Researcher: A tyrosine sits on one of the helices at this site, right beside a cysteine. The target is an XRE family transcriptional regulator from Oceanospirillales, possibly just one domain of it.

Target: MGQLDTTRRSHVYELLKENAIGPEELAYCLGKEPKVMNAMLRQGSHLHISDDLARQIEQAFSKPAYWLDGELDSHDEPGSVTQH

Starting nanobody: QVQLVESGGGLVQPGGSLRLSCAASGSIRRILLMGWYRQAPGKQRELVAHIAIVGLTEYADSVKGRFTISRDNAKNTVYLQMNSLKPEDTAVYYCNEDRVYFDDSGNRYFRAGDSWGQGTQVTVSS

Predicted starting complex, target first:
Amino acid sequence: MGQLDTTRRSHVYELLKENAIGPEELAYCLGKEPKVMNAMLRQGSHLHISDDLARQIEQAFSKPAYWLDGELDSHDEPGSVTQH
Amino acid sequence: QVQLVESGGGLVQPGGSLRLSCAASGSIRRILLMGWYRQAPGKQRELVAHIAIVGLTEYADSVKGRFTISRDNAKNTVYLQMNSLKPEDTAVYYCNEDRVYFDDSGNRYFRAGDSWGQGTQVTVSS
């Protein structure tokens, strides 16, 4: 329940930091309500980040689909094929 | 950092049209809010139009209905189509990355970035 939202929130904060913007500015640029975005993104929030919103954020920042969800298989890149 | 380069200006007769371009390069990040500004000799720089990444637009009253701002997000490029040009539109036109801020009461306001390019001259005369 909360793990997908926690992962999405963390990745959105990475995007915000990289682009030097805050949640309210992101909301404006996406045509969303700033206070709703603040509530979704604050640490410890229980609010869901919908699939539709996640895809919109990814597109706005030129990220591949599902980049926010942490299923980018990137966890298999370094050392994942190490034989034991 | 993002580098912004204006182009497309020129000399045109009243009633004519021009299309300005603002190309971003250097940085890979998307520009979420972009504005066109203009400055006539002896006047302060003024906002002409801005566009958000989702396509929301706002225009200065003096150009509304005559100018159209658009963007190609894949190219990080913003355009200003200027139709029905008047001598009063004569100015150097600049693009800049805009920022939007919210105060404690939730009011929003905009601010252009601190750095400006060379601009592109638009001259409307007979």
């Amino acid at each position: 329940m909360g793990q997908l939202d926690t992962t999405r929130r963390s990745h959105v904060y990475e995007l915000l930091k990289e682009n030097a913007i805050g949640p309210e500015e992101l909301a404006y640029c996406l045509g969303k309500e700033p206070k709703v975005m603040n509530a979704m993104l604050r640490q410890g929030s229980h609010l869901h980040i919908s699939d539709d919103l996640a895809r919109q954020i990814e597109q706005a920042f030129s990220k591949p689909a599902y980049w926010l969800d942490g299923e980018l298989d990137s966890h298999d890149e370094p050392g994942s094929v190490t034989q034991h | 950092q993002v580098q912004l380069v204006e182009s497309g200006g020129g000399l045109v007769q009243p009633g004519g049209s021009l299309r300005l371009s603002c190309a971003a390069s250097g940085s890979i990040r998307r520009i979420l809010l972009m504005g066109w500004y203009r400055q006539a000799p002896g006047k302060q720089r003024e906002l002409v139009a801005h566009i958000a990444i989702v396509g929301l637009t706002e225009y200065a009253d003096s150009v509304k209905g005559r100018f159209t701002i658009s963007r190609d997000n894949a190219k990080n490029t913003v355009y200003l189509q200027m139709n029905s040009l008047k001598p009063e539109d004569t100015a150097v036109y600049y693009c800049n990355e805009d920022r939007v801020y919210f105060d404690d009461s939730g009011n929003r306001y905009f601010r252009a970035g601190d750095s400006w390019g060379q601009g592109t001259q638009v001259t409307v005369s007979s």

Modeller: That tyrosine is Y28, with residues numbered sequentially along each chain rather than by an antibody scheme. Every structure and binding effect here is computed, not measured. Edited residues belong to the binder, and the partners they touch belong to the target. Each variant is built on, and compared with, the incumbent, the best design so far.

Researcher: Take L32I+D98G+R108L. L32 in CDR1 rests against C29 and F61, while in CDR3 D98 grazes E25 and R108 lies against Y28. How does predicted affinity change?

Modeller: It falls sharply. The variant has no reliable pose, so contacts cannot say which edit is responsible.

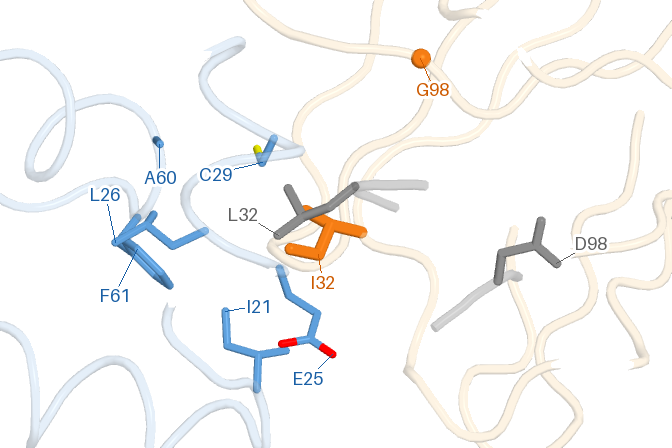
L32I and D98G near target E25, C29 and F61, with old side chains gray, new ones orange and target residues blue. Throughout, dashed lines are the polar contacts of just the one model drawn; the text counts only contacts that most of the models share.

Researcher: What does L32R+R99S do? L32 touches C29 and F61, and R99 in CDR3 forms a salt bridge with E25 and a hydrogen bond to the A20 backbone.

Modeller: It impairs predicted binding, and the pose is uncertain. Serine cannot supply that salt bridge, and arginine probably suits a nonpolar patch poorly.

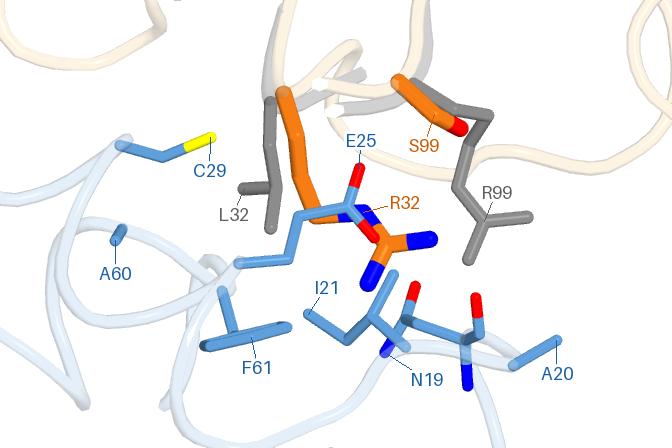
L32R and R99S laid onto the earlier pose, near target A20, E25, C29 and F61.

Researcher: Is R29I+L33F+I53P an upgrade? R29 has no steady partner, L33 meets Y28, and I53 in CDR2 meets A60.

Modeller: No, it's a large predicted downgrade, with no dependable pose. Phenylalanine might crowd Y28, or proline might distort CDR2.

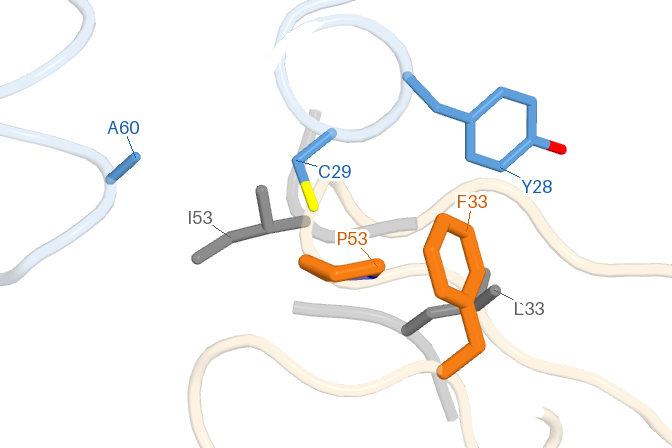
L33F and I53P with target Y28, C29 and A60.

Researcher: Would L32W+L33I+L56I make binding worse or better? L32 contacts C29 and F61, L33 contacts Y28, and L56 in CDR2 contacts G31.

Modeller: Better, as modelled, and this becomes the incumbent. W32 spans N19, I21, C29, A60 and F61, I33 reaches both Y28 and C29, and I56 only brushes the target. The broad indole plausibly fills the nonpolar patch more fully, though the edits share the credit.

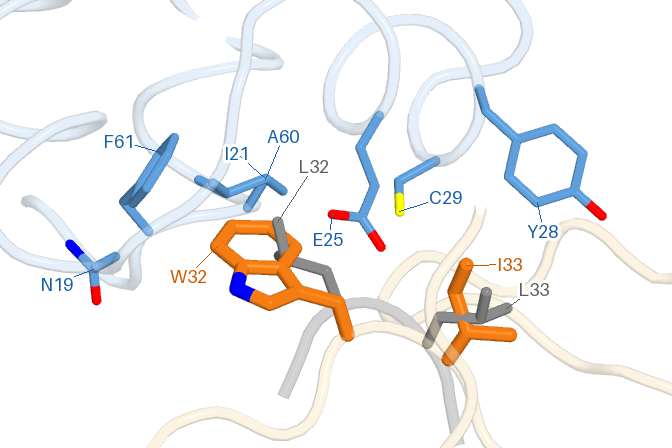
L32W and L33I with target N19, I21, Y28, C29, A60 and F61.

Researcher: Characterise R30L+R99T+V100I. Binder R30 touches F61 and hydrogen-bonds to S62 and the A60 and F61 backbone. R99 holds E25 and A20. V100 nestles against E25 and Y28, its backbone bonding to E25.

Modeller: Very unfavourable in the prediction, and no pose is trustworthy. Removing both arginines sacrifices polar anchors, which may contribute.

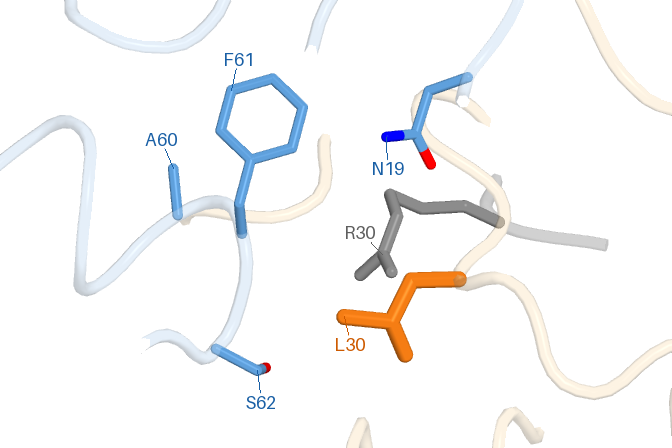
R30L with target A60, F61 and S62.

Researcher: How's binding affected by F102I+F110V? In CDR3, F102 lies against E24 and P34, and F110 against Y28.

Modeller: Very negatively, by prediction. The pose is unresolved, but smaller branched side chains probably cannot cover what the flat rings do.

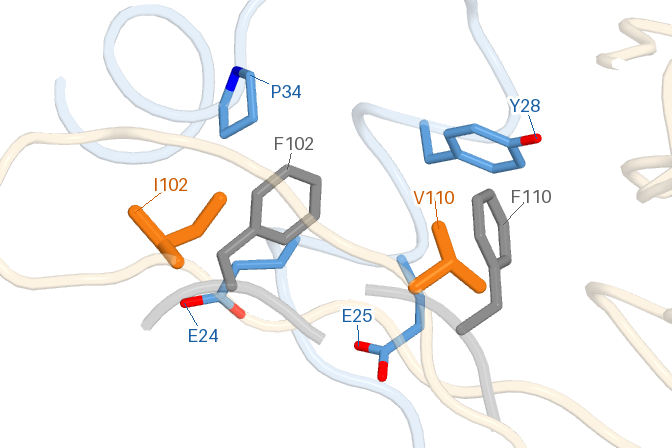
F102I and F110V with target E24, Y28 and P34.

Researcher: Describe the change with W32L+A52T. W32 covers the patch around C29 and F61, and A52 in CDR2 touches C29.

Modeller: Predicted affinity holds about steady, so the incumbent stays. L32 keeps I21, C29 and F61 but loses N19 and A60. T52 adds contact with Y28 and a hydrogen bond to the C29 backbone. A loss and a gain may be cancelling.

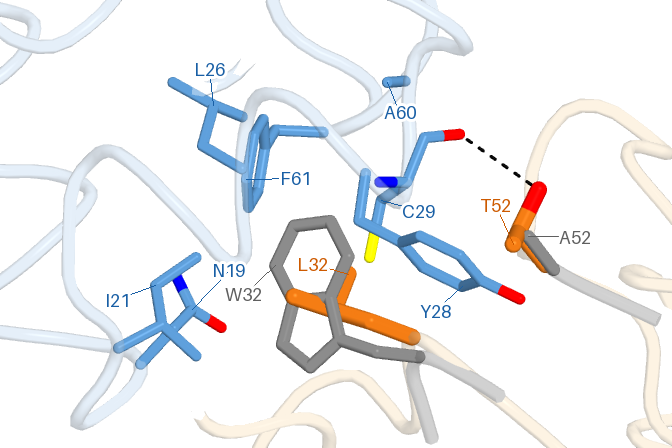
W32L and A52T with target I21, Y28, C29 and F61.

Researcher: Explain what V100K+F102R+F110D does. The old residues cover E25 and Y28, E24 and P34, and Y28, respectively.

Modeller: It severely impairs modelled binding, leaving no credible pose. Despite the nearby glutamates, these positions seem to need nonpolar surface more than charge.

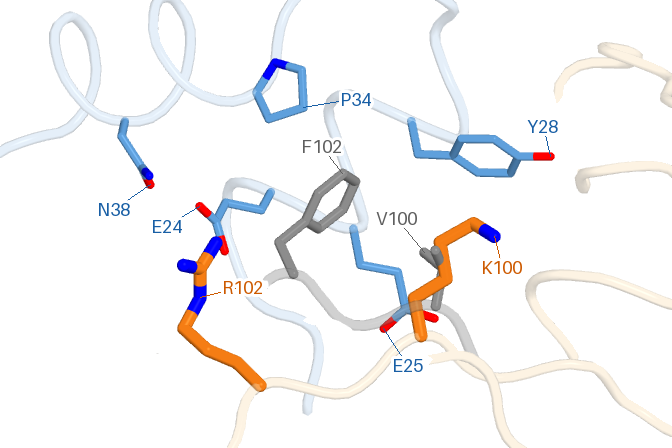
V100K and F102R laid onto the earlier pose, near target E24, E25, Y28 and P34.

Researcher: Is I33V+V100I+R108Y an upgrade? All three old residues touch Y28, while I33 also meets C29 and V100 meets E25.

Modeller: No, it's a steep predicted downgrade. Two edits merely remove or add a methyl group, which hints at a tight fit, but without a settled pose the tyrosine is equally suspect.

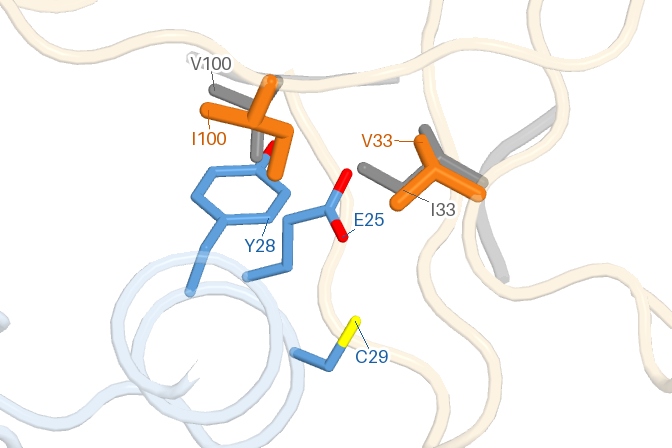
V100I and I33V with target E25, Y28 and C29.

Researcher: Would I33L+V54I be worse or better? I33 sits against Y28 and C29, and V54 in CDR2 against target L30 and A60.

Modeller: Worse, in the prediction. L33 loses C29 and I54 loses A60. Leucine branches farther from the backbone than isoleucine, which may leave a gap beside C29.

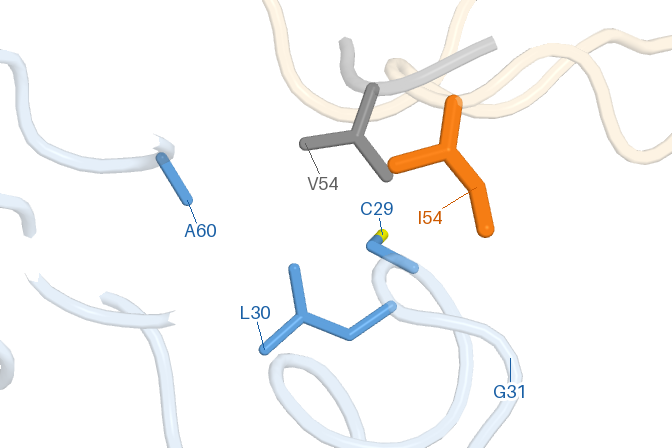
V54I with target C29, L30 and A60.

Researcher: Characterise R30I+A52T. R30 touches F61 and bonds to S62 and the nearby backbone, while A52 touches C29.

Modeller: Favourable: predicted binding improves, giving a new incumbent. I30 retains only the contact with F61, so the arginine's hydrogen bonds appear dispensable. T52 again meets Y28 and bonds to the C29 backbone, as its methyl and hydroxyl allow. Neither edit is isolated.

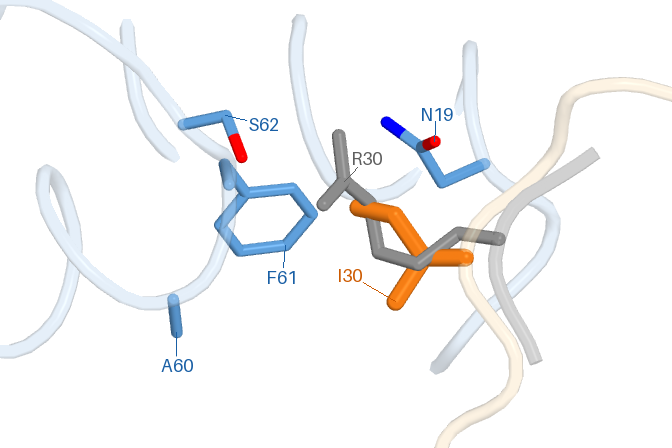
R30I with target A60, F61 and S62.

Researcher: How's binding affected by V54I+D104S? V54 now touches just target L30, and D104 in CDR3 has no lasting contact.

Modeller: It isn't, really, as modelled, and neither edit is kept. I54 still meets L30, and S104 finds no partner. That points to I33L in the earlier loss, although the background differs.

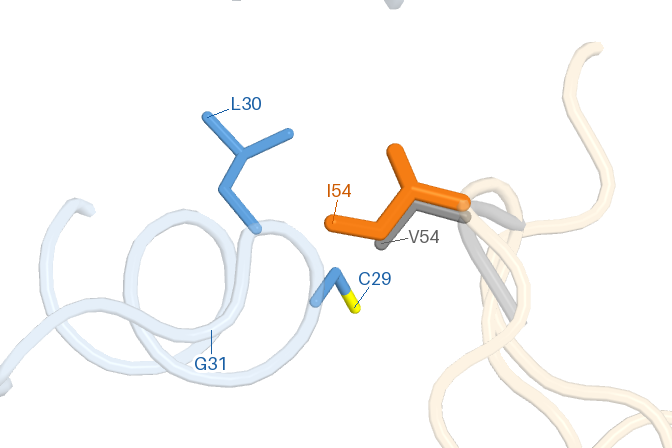
V54I with target C29, L30 and G31.

Researcher: Describe the change with V54E+D98Q+F110Y. V54 touches target L30, D98 skims E25, and F110 leans on Y28.

Modeller: Predicted affinity stays about level, so the incumbent stands. E54 and Q98 keep the same partners, while Y110 and binder H50 gain hydrogen bonds to Y28. Position 54 seems tolerant, and extra hydrogen bonds need not bring a net gain.

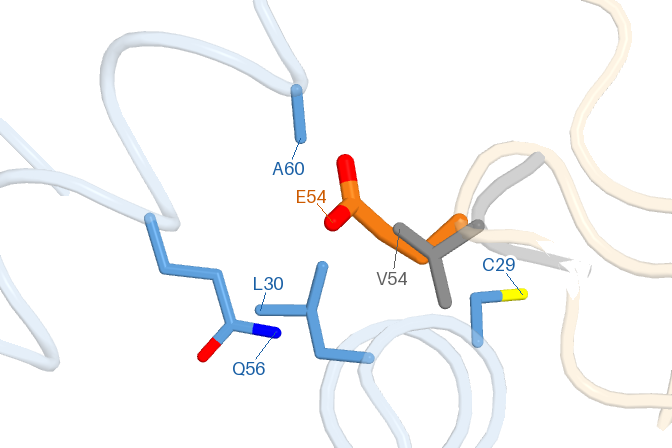
V54E with target C29, L30 and A60.

Researcher: What does I33V+V100I+F102Y do? I33 contacts Y28 and C29, V100 contacts E25 and Y28, and F102 contacts E24, Y28 and P34.

Modeller: It greatly weakens predicted binding. V33 and Y102 lose Y28, I100 loses the backbone bond to E25, and binder R99 loses its salt bridge. Extra bulk at 100 may displace the loop. Every variant containing V100I fares badly, though it never appears alone.

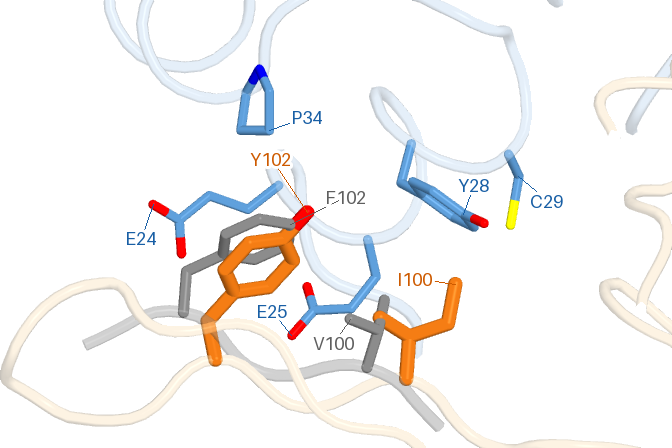
F102Y and V100I with target E24, E25, Y28 and P34.

Researcher: Is H50W+D98P an upgrade? H50 in CDR2 has no steady contact in the incumbent, and D98 only grazes E25.

Modeller: Yes, it's a predicted upgrade and becomes the incumbent. W50 hydrogen-bonds to Y28, while P98 makes no steady contact. Proline may stiffen CDR3, and it removes a negative charge near E25. Either edit could account for the gain.

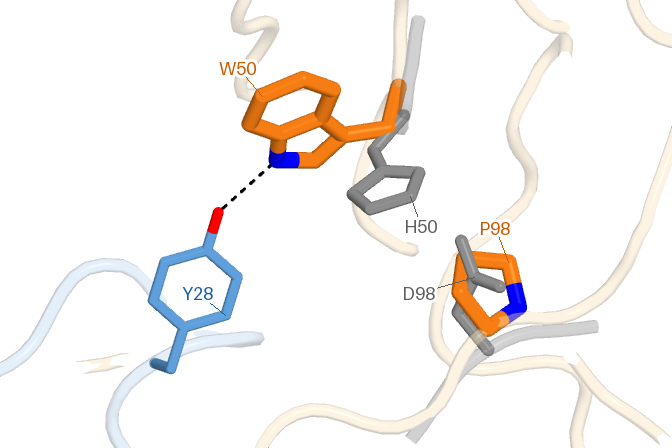
H50W and D98P with target Y28.

Researcher: Would I30R+W32L be worse or better? I30 touches F61, and W32 now spans I21, L26, C29, A60 and F61.

Modeller: Worse, according to the prediction. R30 bonds to N19, A60 and S62, but L32 gives up L26 and A60. The added polar contacts apparently fail to make up for the reduced nonpolar coverage.

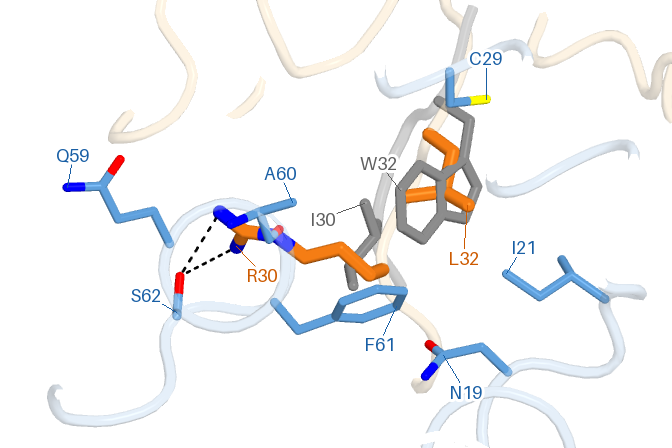
W32L and I30R with target N19, I21, C29, A60, F61 and S62.

Researcher: Characterise V54G+R99I+R108D. V54 meets target L30, R99 holds E25 and A20, and R108 lies along Y28.

Modeller: Strongly unfavourable in the prediction. D108 hydrogen-bonds to Y28, but G54 loses L30, I99 has no steady partner, and binder W32 and I33 shed contacts. The missing salt bridge is a likely cause: every variant replacing R99 does worse, albeit alongside other edits.

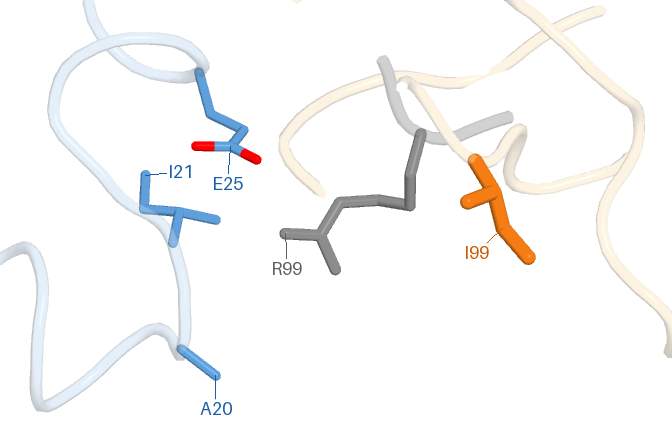
R99I with target A20, I21 and E25.

Researcher: Which design is best overall?

Modeller: The one carrying R30I+L32W+L33I+H50W+A52T+L56I+D98P. Its predicted binding is far better than the starting design's, and its interface is modelled with confidence.

Final nanobody: QVQLVESGGGLVQPGGSLRLSCAASGSIRIIWIMGWYRQAPGKQRELVAWITIVGITEYADSVKGRFTISRDNAKNTVYLQMNSLKPEDTAVYYCNEPRVYFDDSGNRYFRAGDSWGQGTQVTVSS

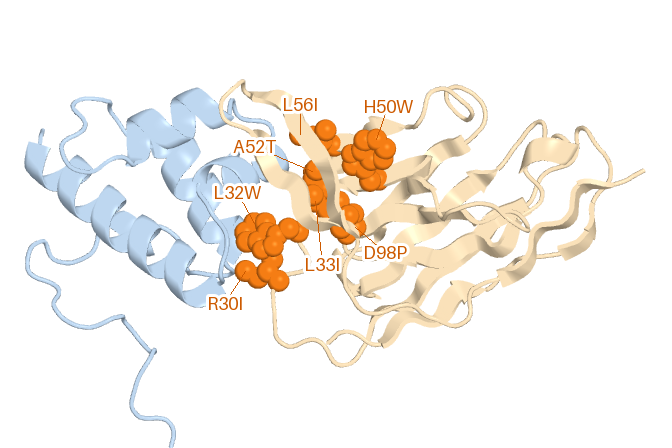
The final complex, with the target pale blue, the binder pale orange and side chains that differ from the start as orange spheres.

Researcher: So what does this target want from a binder?

Modeller: The predictions favour surrounding target Y28, with binder I33, T52, V100, F102, R108 and F110 against it and W50 and E58 hydrogen-bonding to it. They favour a large aromatic at 32 for the patch formed by target I21, L26, C29, A60 and F61, flanked by isoleucines at 30 and 33. Threonine at 52 suits the C29 backbone.

In CDR3, they favour arginine at 99 for target E25 and A20, compact valine at 100, and rings at 102 and 110, with proline at 98 accompanying W50. Positions 54 and 104 look more forgiving. Since the edits come in groups, these preferences are inferences, but the predictions argue against replacing R99, enlarging V100, shortening I33, or trading the CDR3 rings for small or charged side chains.